User: The target is a Streptomyces antibiotic biosynthesis monooxygenase family protein.

Target sequence: MDAFAEKWEQRAAIMSKKPGFIDTKLHRARASDGRFQLVNVAHWESQEAWEAATADPGFASRADAARESKETPATPNPGLYDVVVTFP

Starting minibinder: SLVEYIFLSYPPKNKNGKPVLTPVMAFRFKDIKSEKEYERKAELILDYLIFYPAKEFLKEIRKLNQ

The predicted pose of the binder on its target:
Amino acid sequence: MDAFAEKWEQRAAIMSKKPGFIDTKLHRARASDGRFQLVNVAHWESQEAWEAATADPGFASRADAARESKETPATPNPGLYDVVVTFP
Amino acid sequence: SLVEYIFLSYPPKNKNGKPVLTPVMAFRFKDIKSEKEYERKAELILDYLIFYPAKEFLKEIRKLNQ
Repeated sequence: MDAFAEKWEQRAAIMSKKPGFIDTKLHRARASDGRFQLVNVAHWESQEAWEAATADPGFASRADAARESKETPATPNPGLYDVVVTFP
Repeated sequence: SLVEYIFLSYPPKNKNGKPVLTPVMAFRFKDIKSEKEYERKAELILDYLIFYPAKEFLKEIRKLNQ
């Protein structure tokens, strides 16, 4: 898990330099019987900032290569949310 | 003061009064039999997980809702 965490952090650090990035957290299921084993939650100042950041061609080509790989082991389940309340 | 705290807790914190945007990507891995296999499969999706273009993300959401 430590080597995996470092690889995730390296990629997150690249994205974190884009305007409007707030933070991102990767969650691993505690229970083996959970429906989703990994959940990534990111926060951006706006949809416009998120769209601009992810339009970087270098990012898109890396994501497409991973998505189109025959060895990709999982189905993505994307969801888009607004933060409507916080505490603190 | 408590009043200031309450007001700061209700509105989303962004510059233009718009909500903070939260893209969430969840993965279900099939047929995982060991921790080593889990880590290998999780590595294969890192670029997909982090660098996924918003345009393609939104297409996937529309497909799931059809």

All structures and outcomes here are model-based predictions, untested by experiment.

True or false: swapping T to W at position 22 would improve binding.

Model: False, it is predicted to underperform. Binder T22 lies in a strand, touching target H43 and Y81 and pairing with Y81's backbone. With W, the model finds no reliable pose, perhaps because the bulky ring disrupts that pairing.

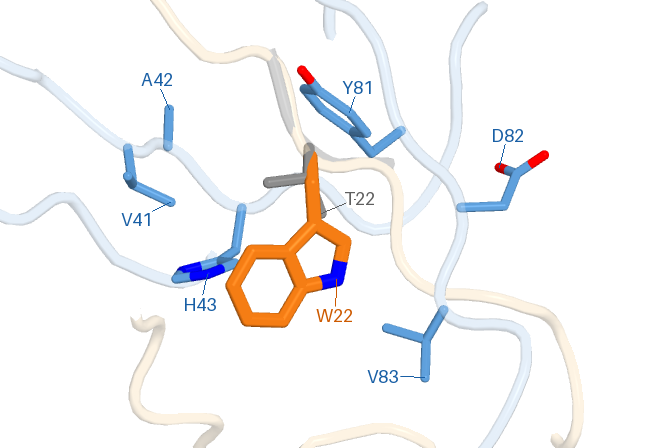
T to W at position 22 near target H43 and Y81, with the old side chain gray, the new orange and target residues blue. Each close-up shows one of several predicted models, with close polar atoms joined by dashes; a bond that most other predictions lack is treated as absent in the text.

User: How does binding shift, if at all, with Y to E at position 48?

Model: It shifts upward in the prediction, making this the current lead. The first-helix position keeps target A66 and R67 but releases P76. An acid plausibly suits the positive R67, although no salt bridge appears. Elsewhere, binder F57 gains target L80, while binder K18 loses its salt bridge to the target's E48.

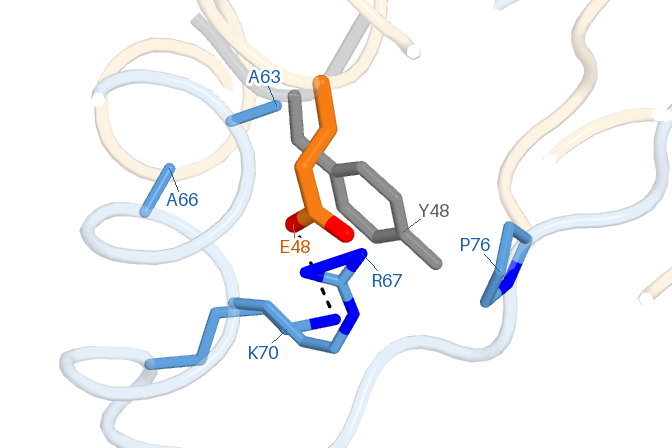
Y to E at position 48, with target A66, R67 and P76.

User: Classify I to F at position 50: affinity-enhancing, affinity-reducing or neutral?

Model: Affinity-reducing, as modelled. The ring keeps target W8 and R11 and adds A12, but binder E48 loses target A66 and binder L49 loses target L26. The extra bulk may unsettle its neighbours.

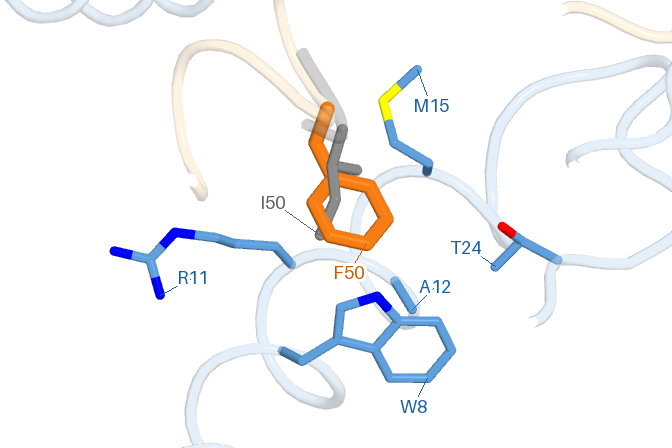
I to F at position 50, with target W8, R11 and A12.

User: True or false: T to Y at position 22 would outperform the current lead.

Model: False, it is predicted to fall far behind. As with W, no dependable pose emerges to replace threonine's fit against target H43 and Y81, suggesting this site tolerates large aromatics poorly.

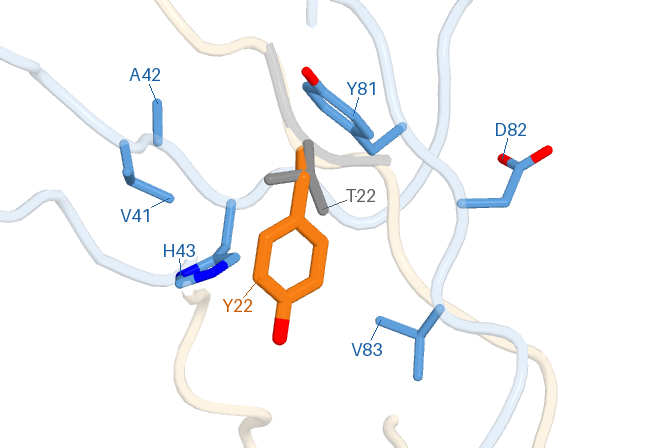
T to Y at position 22, with target H43 and Y81.

User: What happens to binding with F to I at position 57?

Model: Predicted binding drops sharply. Binder F57, in the second helix, rests against target W50, P78, G79 and L80. Isoleucine reaches only W50 and P78, and binder I61 also loses P78. A branched chain apparently cannot cover what the flat ring does.

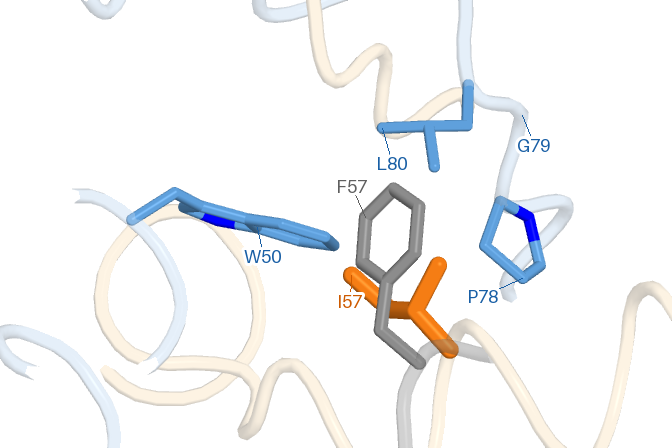
F to I at position 57, with target W50, P78, G79 and L80.

User: How would you classify the swap of Y to F at position 38?

Model: Affinity-enhancing by prediction, so it joins E48 in the current lead. This first-helix ring still meets target R28, Q37 and L38 but gives up a hydrogen bond to Q37's backbone. Shedding the hydroxyl may let the binder settle better: its A26, I45 and I50 gain target V39, P73 and A12, respectively.

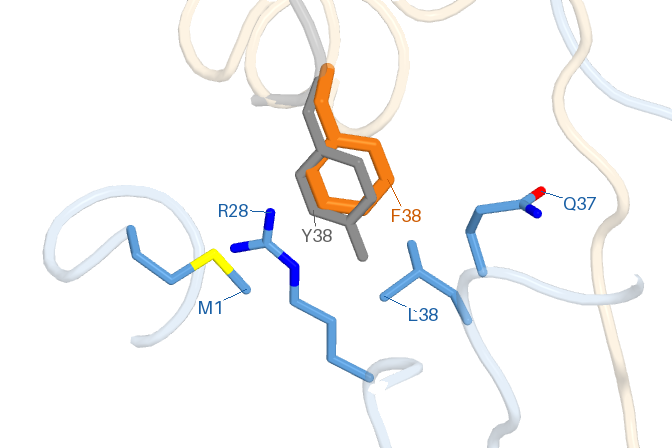
Y to F at position 38, with target R28, Q37 and L38.

User: True or false: N to D at position 14 would beat the current lead.

Model: False, the two are expected to roughly tie, so N stays. This binder loop residue touches target E45 and hydrogen-bonds to its backbone, whereas aspartate only grazes it. That contact seems to matter little.

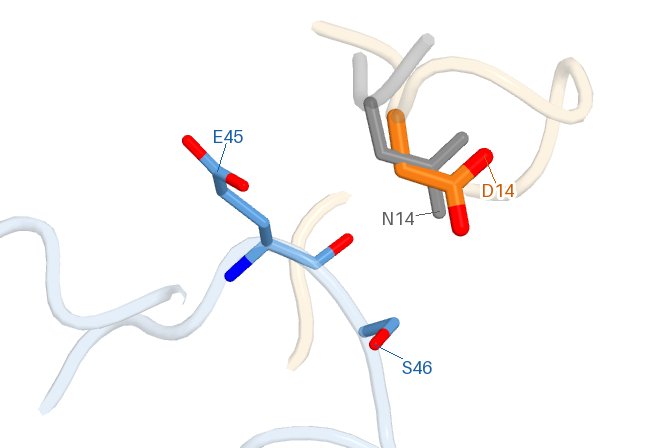
N to D at position 14, with target E45 and S46.

User: Does binding shift with F to H at position 29?

Model: It shifts far downward in the model. Binder F29, just past the strand, nestles against target Q37, L38 and A74, with a backbone hydrogen bond to Q37. Histidine yields no trustworthy pose, possibly because its smaller, polar ring is a poor hydrophobic anchor.

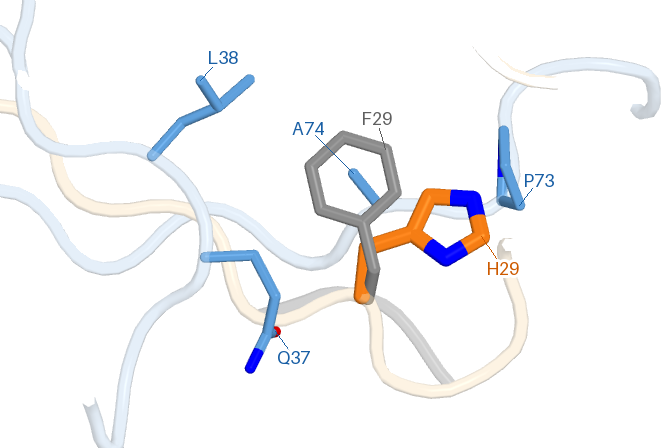
F to H at position 29, with target Q37, L38 and A74.

User: Which class fits D to M at position 47?

Model: Strongly affinity-reducing, the model predicts. Binder D47 forms salt bridges from the first helix to target R11 and R62. Methionine touches R62 and A66 but cannot pair with charges, and binder E56 also loses its bridge to target R67. The lost charge pairing is the likely cause.

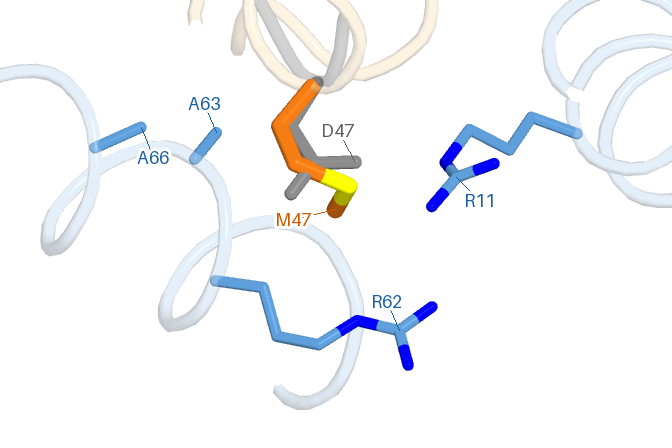
D to M at position 47, with target R11, R62 and A66.

User: True or false: S to V at position 9 would outperform the current lead.

Model: False, the prediction is about a tie, and S stays. Neither side chain in this binder loop makes lasting contact with the target.

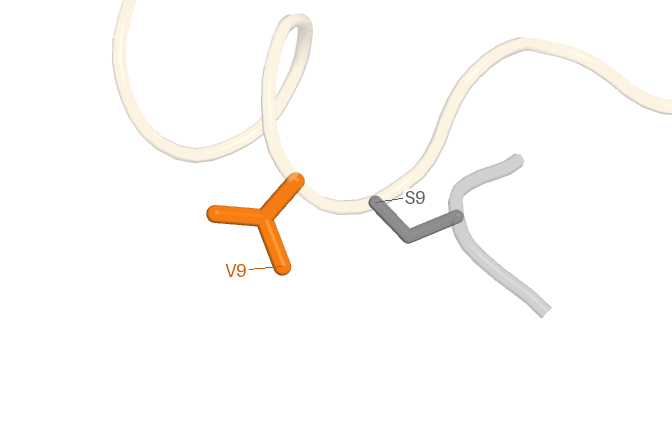
S to V at position 9, with the old binder overlaid on the new pose and no target residue close enough to draw.

User: Which way, if any, does L to Y at position 49 move binding?

Model: Steeply downward, as computed. This first-helix leucine touches target L26, while tyrosine meets P76 instead, and binder I50 loses target R11. The larger, more polar side chain probably cannot fit leucine's spot.

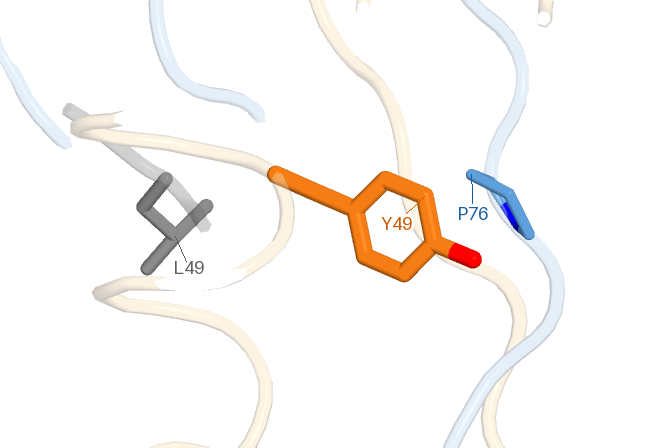
L to Y at position 49 near target P76, with the old binder overlaid on the new pose.

User: Is K to Q at position 41 enhancing, reducing or neutral?

Model: Predicted to be affinity-enhancing, so the current lead now carries Q41, F38 and E48. Both side chains lean from the first helix onto target P73, so that contact doesn't explain the gain. A small resettling might: binder L49 picks up target F4 and W8, and binder L44 gains target T72, although it and binder I45 leave P73.

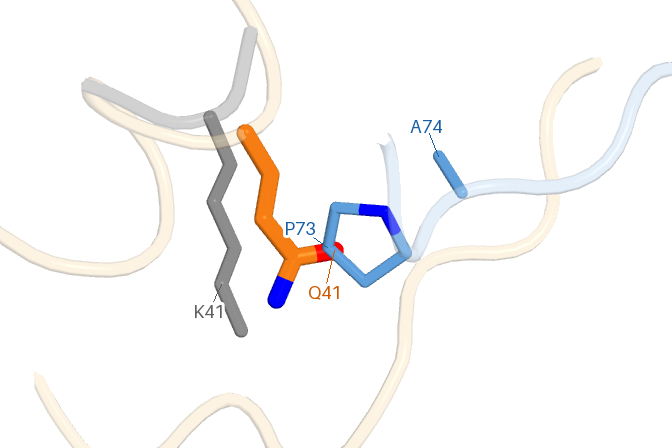
K to Q at position 41, with target P73 and A74.

User: True or false: F to M at position 57 would bind better than the current lead.

Model: False, it is expected to underperform. Like isoleucine, methionine keeps target W50 and P78 but misses G79 and L80. Hydrophobicity alone seems insufficient without the ring's breadth.

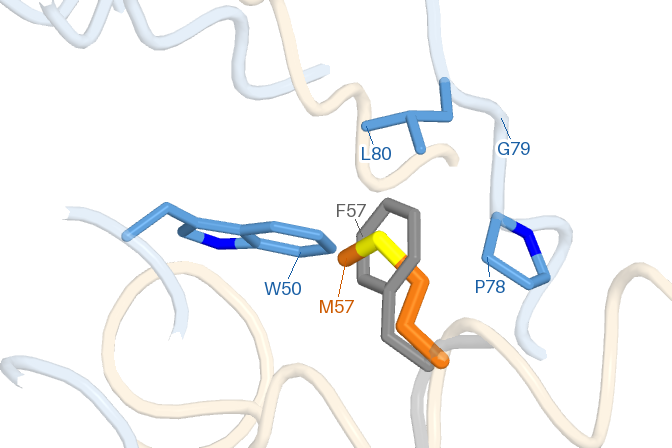
F to M at position 57, with target W50, P78, G79 and L80.

User: How does binding respond to V to R at position 24?

Model: Predicted binding hardly shifts, so V stays. Arginine preserves this strand position's contacts with target V41 and Y81 and its backbone bond to G79, then adds V39 and hydrogen bonds to N77. The cost of restraining a long, charged chain may cancel those gains.

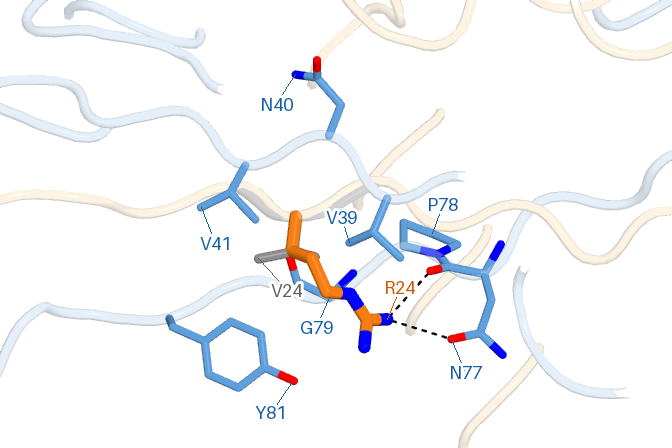
V to R at position 24, with target V39, V41, N77, G79 and Y81.

User: Classify the swap of E to D at position 56.

Model: Heavily affinity-reducing in the prediction. Both acids bridge from the second helix to target R67, but the shorter one sits close to target D64, where repulsion is a likely cost. Binder L49 also loses target F4, W8 and its hydrogen bond to N40.

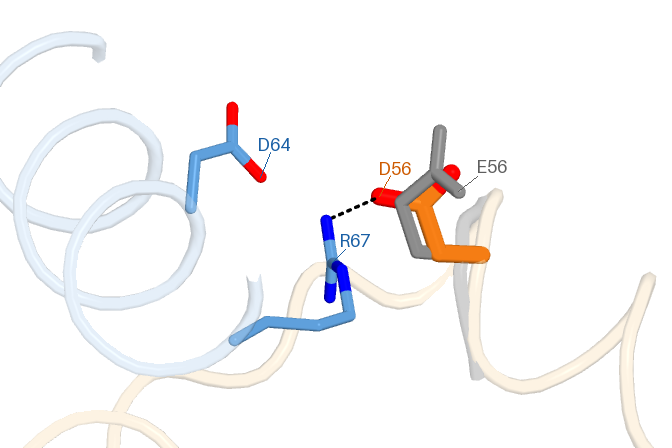
E to D at position 56, with target D64 and R67.

User: True or false: P to S at position 23 would outdo the current lead.

Model: False, they come out about level in the model, and P stays. Serine keeps the strand's backbone bond to target A42 and contact with W50, while giving up packing against A42, W44 and L80. The backbone pairing may be what counts here.

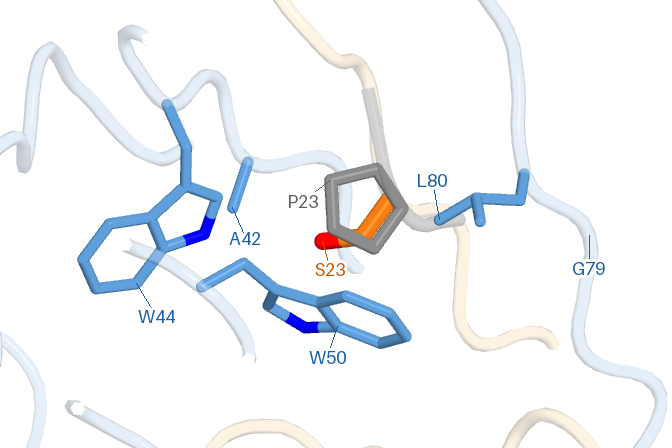
P to S at position 23, with target A42, W44, W50 and L80.

User: How does binding shift, if at all, with A to V at position 26?

Model: It is predicted to fall substantially. Both strand residues touch target F36 and V39 and pair with N77's backbone, so local contacts don't explain it. The added bulk may nudge the binder, whose N14, L44 and L49 lose target E45, T72 and F4, respectively.

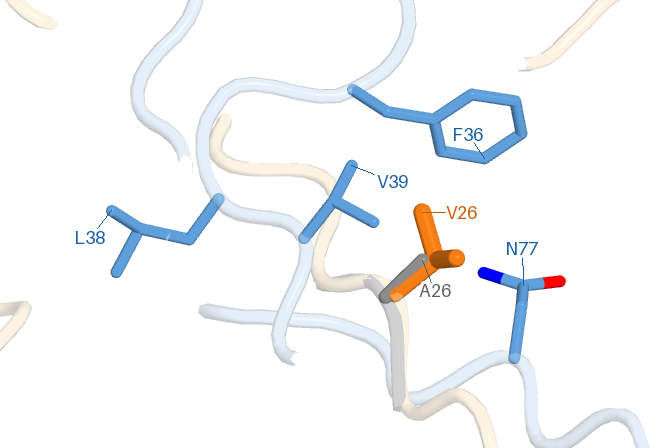
A to V at position 26, with target F36, V39 and N77.

User: Which design is best overall, and what does this target want?

Model: The best combines Y to E at position 48, Y to F at position 38 and K to Q at position 41. It is predicted to bind far better than the start, with a confidently modelled interface.

Final sequence: SLVEYIFLSYPPKNKNGKPVLTPVMAFRFKDIKSEKEFERQAELILDELIFYPAKEFLKEIRKLNQ

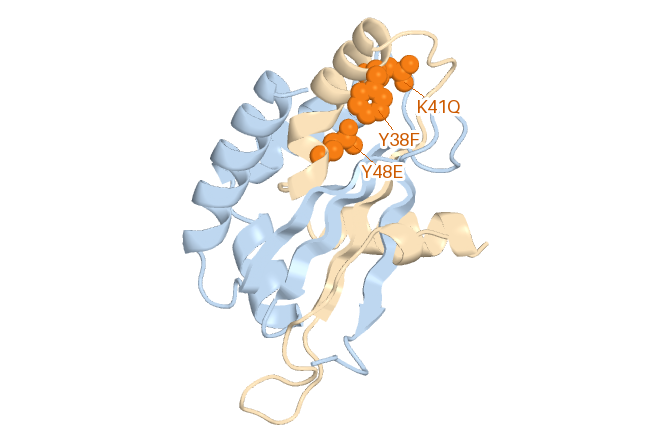
The final complex, with the target pale blue, the binder pale orange and the changed side chains as orange spheres.

The predictions favor a binder strand, roughly positions 21 to 28, whose backbone pairs with target strands on both sides. It prefers small residues at 22 and 26, while 23 and 24 tolerate the swaps tried, as do loop positions 9 and 14.

They also favor phenylalanine at binder position 29 against target L38 and A74, at 38 against target R28 and Q37, and at 57 across target W50 and P78 to L80. Binder L49 and I50 suit the patch around target W8, and neutral Q41 suits target P73. Acids belong near the target's arginines: binder D47 by R11 and R62, and binder E48 and E56 by R67.

The changes to avoid, on these predictions, are large aromatics at binder positions 22, 49 and 50, valine at 26, histidine at 29, a non-aromatic replacement at 57, removing the charge at 47 and shortening the acid at 56.